# Fitting a minibinder to the helices of an ANTAR domain-containing protein

The site on this ANTAR domain-containing protein posed a problem of mixed chemistry. A long helical surface, rich in aliphatic side chains, gave way to a polar patch of arginines and serines, and a binder of 65 residues had to span both.

Target sequence: MRLRDEIVGALNLFRATPGPFDPAATPLAQALADVATISLLQQRSMHRSTVLNEQLQTALNSRVLIEQAKGKLAERRGIDMEQAFTTLRGYARAHNRRLSDLARAFIDDSEPLPGLRS

Starting binder: SKFPFPPLIKVSKEGSKLYILNVIIEDGKVTAYLRIFDFETDEWTKIEANDDKEIVKLIRAFNAL

Backbone model:
């Protein structure tokens, strides 16, 4: 199991201490051991969950749209990406819209979007 | 050296939020951050932890979801 070996290797090098990783040494070591266990279990579970995969894909696709809308708005207004995001988010909240739906509409120029297009 | 753990992914019990925890070991230092996607608003939130105490707290909070 390649992932398990990579995780074990990384944990053994953690803290630059000779010998095997000791999960009981500190609260952080215990937390890392927990992350390692969950990572291995999740790897197996992700192969079986269509619903989780669809939810993850939805979230990642929304991120792509929002980044594209930020870039377009930043360019048009001559503002930075943080300012562009704040503007899009504020507009979405003020108009009770999903941020991804607003981002898509802005990218596509499919709606007038009063107060945003200028 | 840098080792990013695979992203850890959970959905809230009511189905409204997606949680993604990233934990990274780099040159003996641990960083963790939690990204939260709200399916009702399509908004992301990021919480970052860089010291050991906050990292433990973030990991434990994620595990309790």

All structures and changes in binding described here were computed, not measured. Each mutant was made from the best design so far, the incumbent, and every edit was in the binder.

## Ile9Pro + Asp52Asn

Ile9, in the second strand, lay against target Leu56 and made a backbone hydrogen bond to target Gln42, while Asp52 touched target Leu28. The mutant was predicted to be strongly affinity-lowering. It could not be placed reliably on the target, but proline, which lacks an amide hydrogen, may have disrupted the strand and its hydrogen bond.

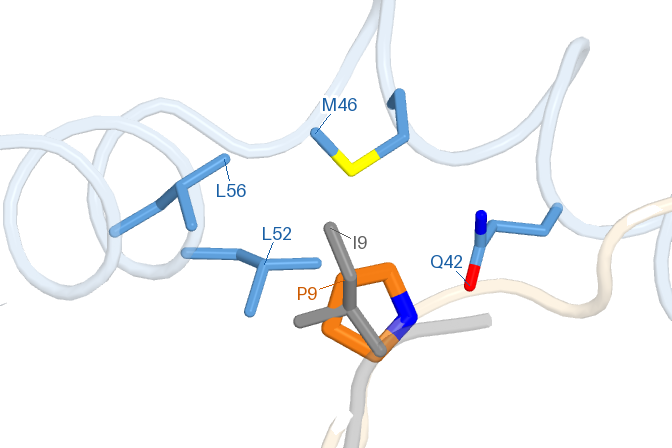
Ile9Pro laid onto the earlier pose, with the old side chain gray, the new one orange, and target Gln42, Met46, Leu52 and Leu56 blue. Dashes in these pictures mark polar contacts in a single prediction; the text follows the consensus of the predictions, so the two can differ.

## Arg35Glu + Asn63Leu

Arg35, in the fourth strand, sat near the like charge of target Arg63, and Asn63, on the binder's helix, met target Ile38. Relative to the incumbent, the pair made the predicted interaction much stronger, and both were kept. Glu35 formed a salt bridge with that arginine, and Leu63 gave the isoleucine a nonpolar partner. Either could have supplied the gain.

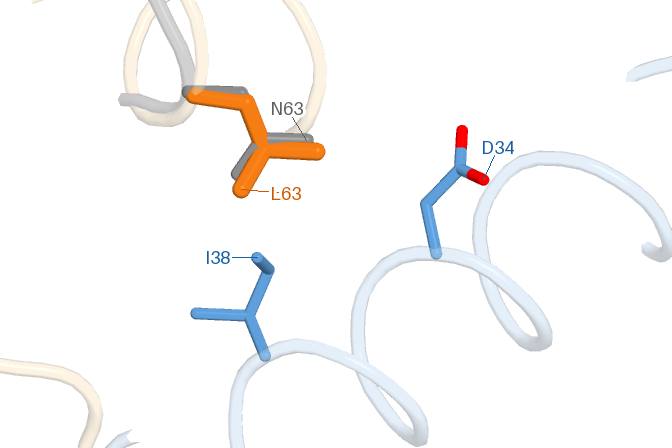
Asn63Leu beside target Asp34 and Ile38.

## Ser1Val + Pro7Ile + Ile20Ala

The backbone of Pro7 hydrogen-bonded to target Gln42, while Ser1 and Ile20 grazed target Leu13 and Leu56, respectively. The computed verdict was that binding worsened greatly. The hydrogen bond disappeared, and neither Val1 nor Ala20 held a contact. Losing proline may have loosened the loop, or alanine may have left the sheet underpacked.

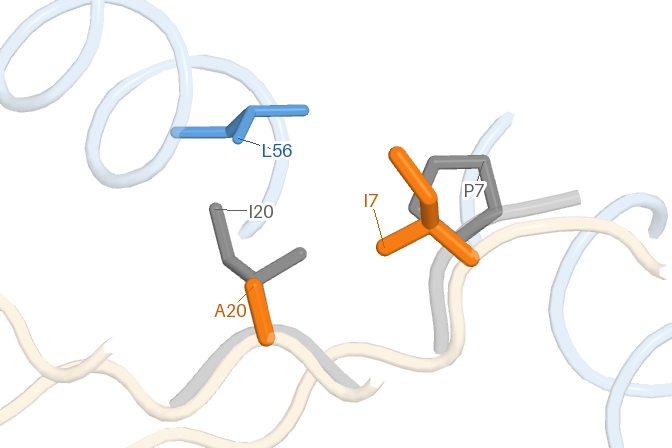
Pro7Ile and Ile20Ala, with target Leu56.

## Phe37Leu + Phe39His + Glu40Lys

Phe37 covered target Ala59 and Ser62. Phe39 rested on target Gln55 and Thr58 and bonded through its backbone to target Arg98, which Glu40 brushed. Adding these edits was expected to weaken binding. Leu37 kept only the alanine contact, His39 scarcely reached the arginine, and Lys40 had no partner, suggesting that the smaller replacements for phenylalanine covered this surface poorly.

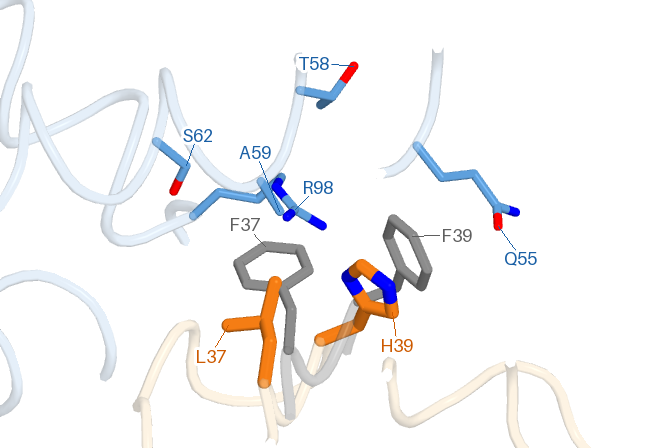
Phe37Leu and Phe39His among target Gln55, Thr58, Ala59, Ser62 and Arg98.

## Ala49Thr + Lys53Glu

Neither Ala49, in the fifth strand, nor Lys53, in the helix, had a lasting contact with the target. The prediction classed this mutant as affinity-lowering. The new residues also stayed off the interface. Binder Phe3 lost its packing, but nothing in the contacts explained the connection.

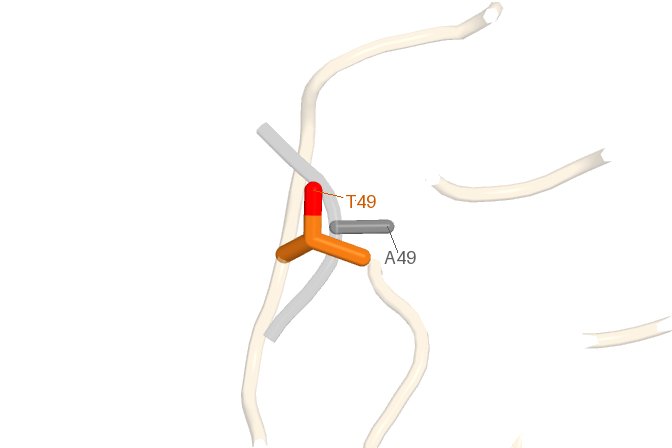
Ala49Thr, with no target residue close enough to draw.

## Leu8Ser + Arg60Leu

Leu8, in the second strand, nestled among target Val35, Ile38 and Ser39, while Arg60 skimmed target Pro27 and Gln30. Against the incumbent, the modelled interaction became much weaker. Ser8 hydrogen-bonded to target Ser39 but gave up the packing, and Leu60 made no stable contact. A hydroxyl was probably a poor exchange for buried hydrocarbon.

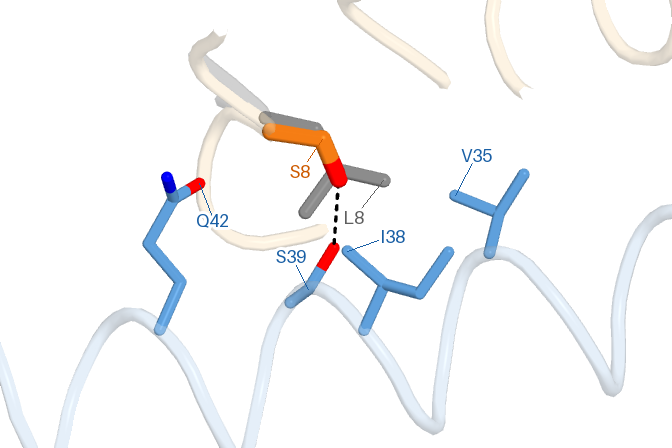
Leu8Ser facing target Val35, Ile38, Ser39 and Gln42.

## Asp42Glu + Ala49Thr + Lys53Glu

Asp42, in the fifth strand, formed a salt bridge with target Arg98 and hydrogen-bonded to target Ser100; Ala49 and Lys53 lay off the interface. Predicted binding improved, and all three edits were carried forward. Glu42 kept the aspartate's partners and added hydrogen bonds to target Ser62 and the backbone of target Leu99. Since the other two edits had lost without it, the credit went to Glu42, probably for its longer reach.

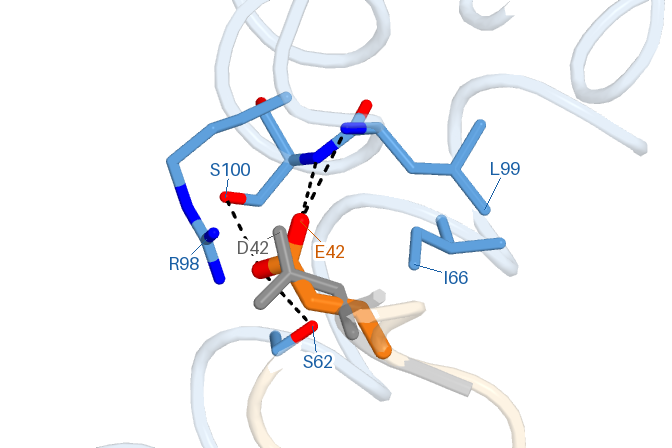
Asp42Glu with target Ser62, Arg98, Leu99 and Ser100.

## Ser16Asp + Glu42Asp

Ser16 sat in a loop with no target partner, whereas Glu42 linked target Ser62 with target Arg98, Leu99 and Ser100. These edits were expected to make binding much weaker. Asp42 lost the hydrogen bonds to target Ser62 and Leu99 and lay near the like charge of target Asp101. Asp16 made no contact, so the shortened acid was the likelier cause.

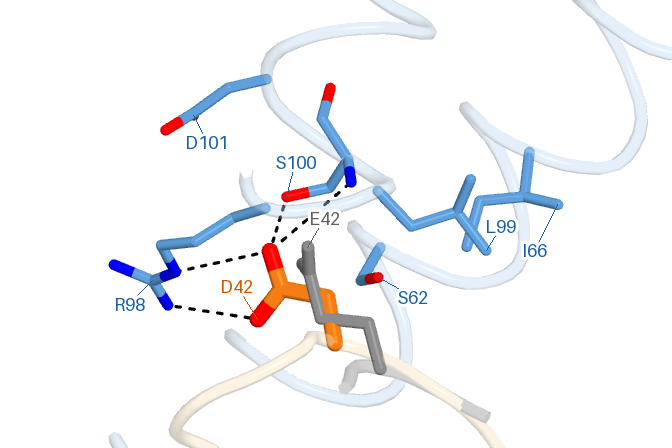
Glu42Asp with target Ser62, Arg98, Leu99, Ser100 and Asp101.

## Ser1Thr + Asp52Asn + Leu63Met

Ser1 was free, Asp52 touched target Leu28 near the like charge of target Asp22, and Leu63 lay on target Ile38. The mutant was predicted to be roughly affinity-preserving, and the incumbent stayed. Thr1 grazed target Leu13, Asn52 hydrogen-bonded to target Asp22, and Met63 spread onto target Asp34 and Val35, all without apparent net benefit. That Asp52Asn was tolerated here pointed to proline as the first mutant's problem.

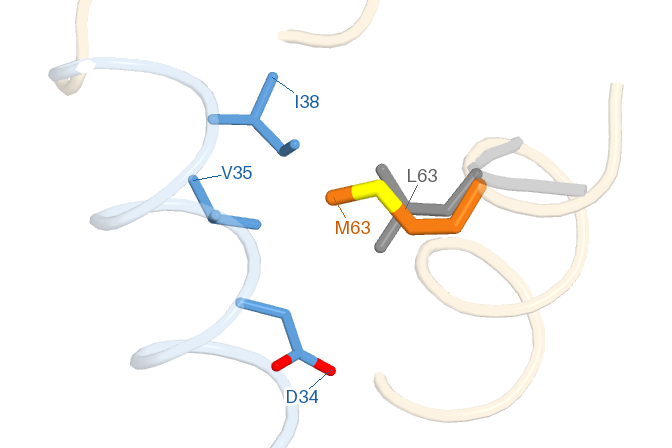
Leu63Met against target Asp34, Val35 and Ile38.

## Phe37Ile + Ile55Met

Phe37 lay over target Ala59 and Ser62, and Ile55, in the helix, met target Leu28. Compared with the incumbent, the computed interaction was far weaker. No dependable complex emerged, so contacts could not explain the loss, although it echoed the earlier mutant that lacked the Phe37 ring.

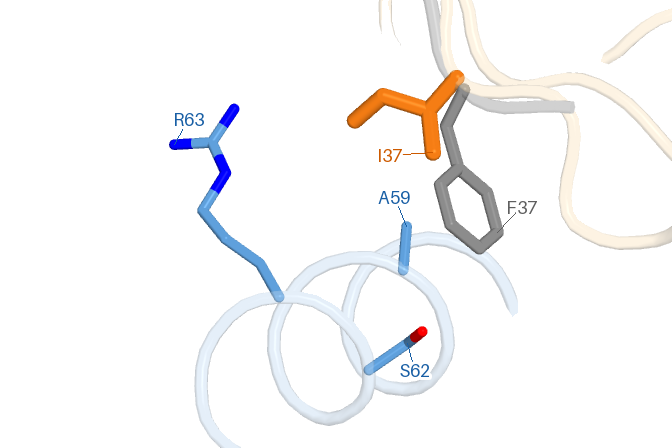
Phe37Ile laid onto the earlier pose, near target Ala59, Ser62 and Arg63.

## Ile20Gly + Asp52His

Ile20, in the third strand, just reached target Leu56, and Asp52 sat by target Asp22 and Leu28. The verdict on predicted binding was that it worsened. His52 kept the leucine contact and hydrogen-bonded to the aspartate, as Asn52 had done. Suspicion therefore fell on Gly20, which lost its contact and may have destabilized the strand.

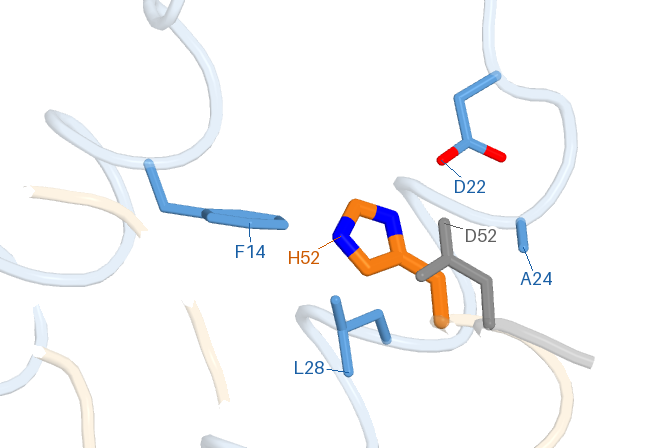
Asp52His near target Phe14, Asp22, Ala24 and Leu28.

## Ile9Pro + Val30Ile + Glu35Tyr

Ile9 bonded to target Gln42 and touched target Leu52 and Leu56, Val30 met target Leu28 and Leu32, and Glu35 paired with target Arg63. Adding the three edits was expected to weaken binding sharply. Pro9 and Ile30 still packed against the target, but the backbone hydrogen bond was gone and Tyr35 found no partner. Losing that bond and the salt bridge plausibly accounted for the drop.

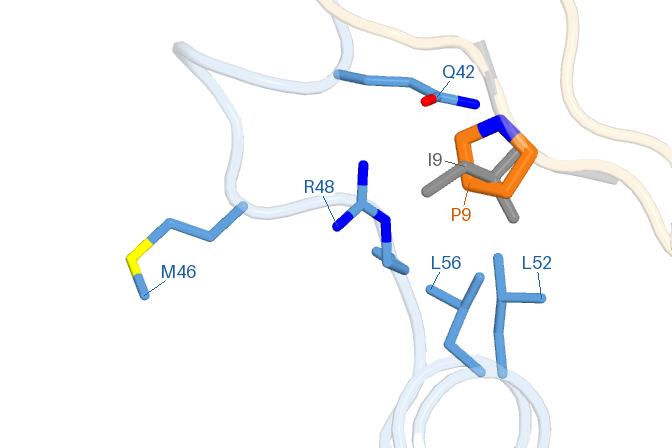
Ile9Pro with target Gln42, Arg48, Leu52 and Leu56.

## Leu8Ile + Ile55Val

Leu8 contacted target Val35, Ile38, Ser39 and Gln42, and Ile55 contacted target Leu28. The mutant was predicted to be affinity-enhancing and became the incumbent. Both positions kept their partners except target Gln42, while binder Phe5, Leu18 and Phe39 gained packing. Beta-branched isoleucine suits a strand and may have settled the sheet, but neither edit was tested alone.

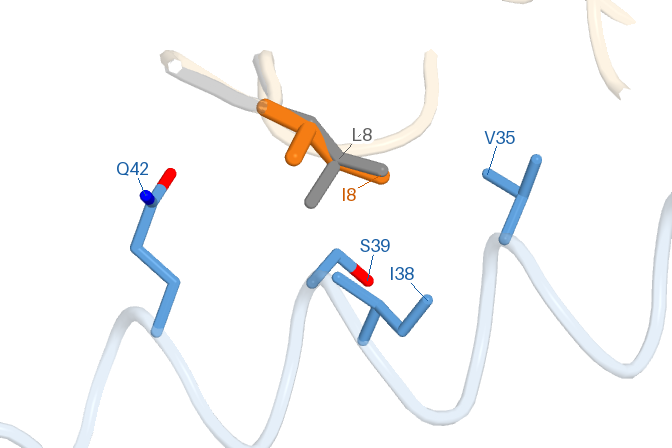
Leu8Ile facing target Val35, Ile38, Ser39 and Gln42.

## Pro6Trp + Leu63Ala

Pro6, in a loop, tucked against target Leu3, Ile7 and Ser39, and Leu63 covered target Ile38. Relative to the incumbent, the modelled interaction was weaker. Trp6 only brushed target Ser39 and Gln43, Ala63 hardly reached target Ile38, and binder Phe3 and Phe5 lost some packing. One replacement was probably too bulky and the other too small.

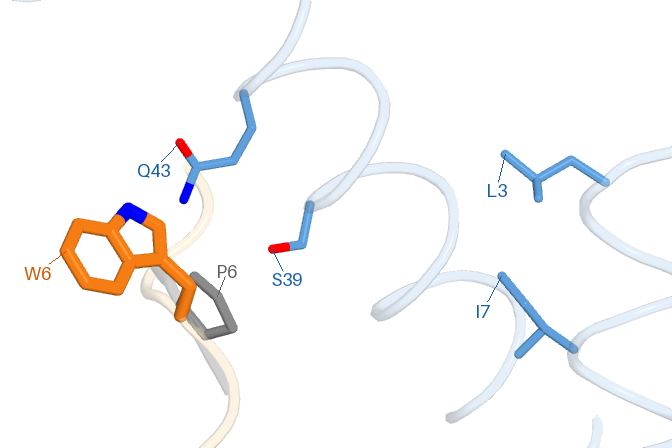
Pro6Trp near target Leu3, Ile7, Ser39 and Gln43.

## Phe3Ile + Phe5Ile

Near the binder's amino terminus, Phe3 lay on target Glu6, Ile7 and Ala10, and Phe5 on target Ile7, Leu11, Val35 and Ala36. Predicted binding held about steady, and the edits were not kept. Both isoleucines covered less of the target, but binder Ile25 gained packing and the backbone of binder Pro6 bonded to target Ser39, perhaps in compensation.

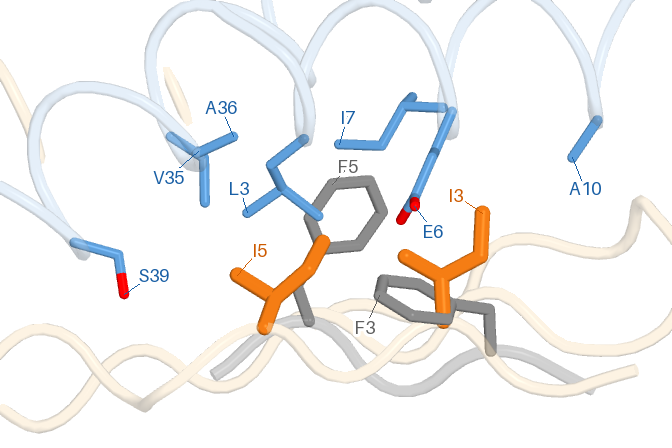
Phe3Ile and Phe5Ile with target Glu6, Ile7, Ala10, Val35 and Ala36.

## Gly28Asp + Glu42Gln

Gly28, in a loop, lightly touched target Phe14, and Glu42 held its polar network around target Arg98. The pair was expected to make binding far weaker. Gln42 still hydrogen-bonded to target Ser100 but lost the salt bridge and the other hydrogen bonds, suggesting that length without charge was insufficient. Asp28, which had no partner, may also have strained its loop.

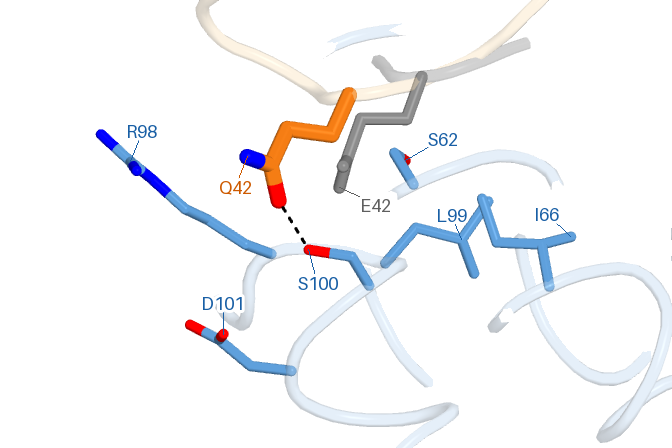
Glu42Gln with target Ser62, Arg98, Leu99 and Ser100.

## Leu18Phe + Glu42His + Arg60Val

Leu18 lay against target Gln55 and Leu56, Glu42 bridged target Ser62 and the segment from Arg98 to Ser100, and Arg60 grazed target Pro27. The computation marked this mutant as affinity-lowering. Phe18 additionally reached target Leu52, and Val60 had no contact. His42 bonded to both serines but lacked the salt bridge and the bonds to the target backbone, a likely cost alongside contacts lost by binder Phe39.

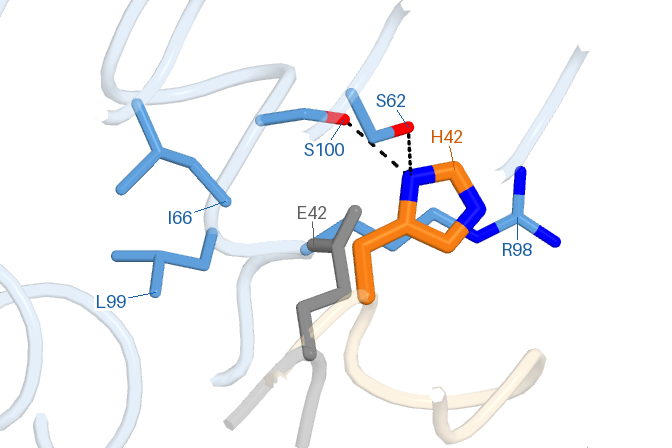
Glu42His with target Ser62, Arg98, Leu99 and Ser100.

## Phe3Ile + Ala32Val + Glu35Arg

Phe3 touched target Glu6, Ile7 and Ala10, Ala32 had no partner, and Glu35 paired with target Arg63. Against the incumbent, the predicted interaction was much weaker. Ile3 packed as it had when tolerated earlier, and Val32 stayed off the interface. The likeliest cause was Arg35, which turned a salt bridge back into repulsion.

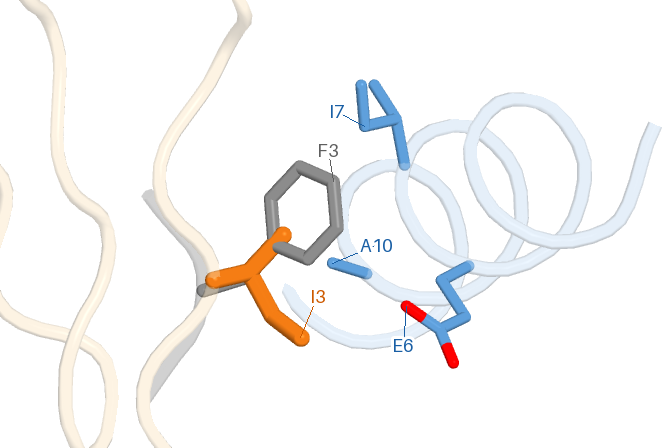
Phe3Ile beside target Glu6, Ile7 and Ala10.

## The final design and what the predictions favored

The best design came from the Leu8Ile + Ile55Val mutant. It carried Leu8Ile + Arg35Glu + Asp42Glu + Ala49Thr + Lys53Glu + Ile55Val + Asn63Leu, had a confidently modelled interface, and was predicted to bind far better than the start.

Final binder: SKFPFPPIIKVSKEGSKLYILNVIIEDGKVTAYLEIFDFETEEWTKIETNDDEEVVKLIRAFLAL

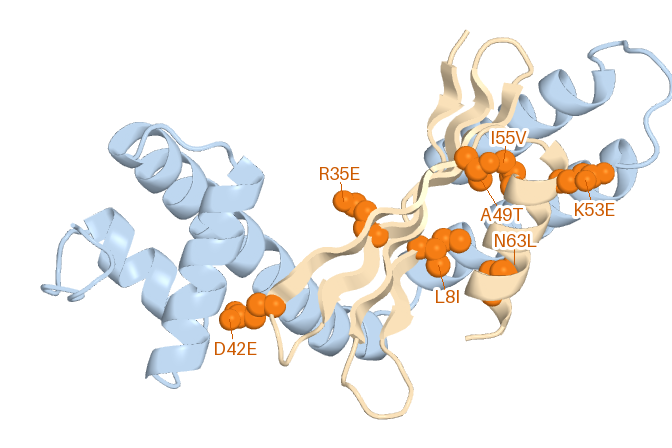
The final complex, with the target pale blue, the binder pale orange, and side chains that differ from the start as orange spheres.

At the basic end of the site, the predictions favored glutamate at binder positions 35 and 42. Glu35 complemented target Arg63, although it was never changed alone. Glu42 had the clearest support, combining the charge to pair with target Arg98 and the length to reach target Ser62 and the Leu99 backbone.

Along the helices, they favored close nonpolar packing: binder Ile8 against target Val35 and Ile38, Ile9 on target Leu56 with its backbone bonded to target Gln42, and Phe37 and Phe39 over the target's stretch from Gln55 to Ser62. Valine served at binder position 55, and leucine or methionine at 63, while positions 3 and 5 tolerated isoleucine.

Mostly on the evidence of combined edits, the predictions argued against a positive charge at binder position 35, a shorter or uncharged residue at 42, proline at 9, serine at 8 and a truncated side chain at 20. They also disfavored giving up the binder's prolines at 6 and 7 or its phenylalanines at 37 and 39.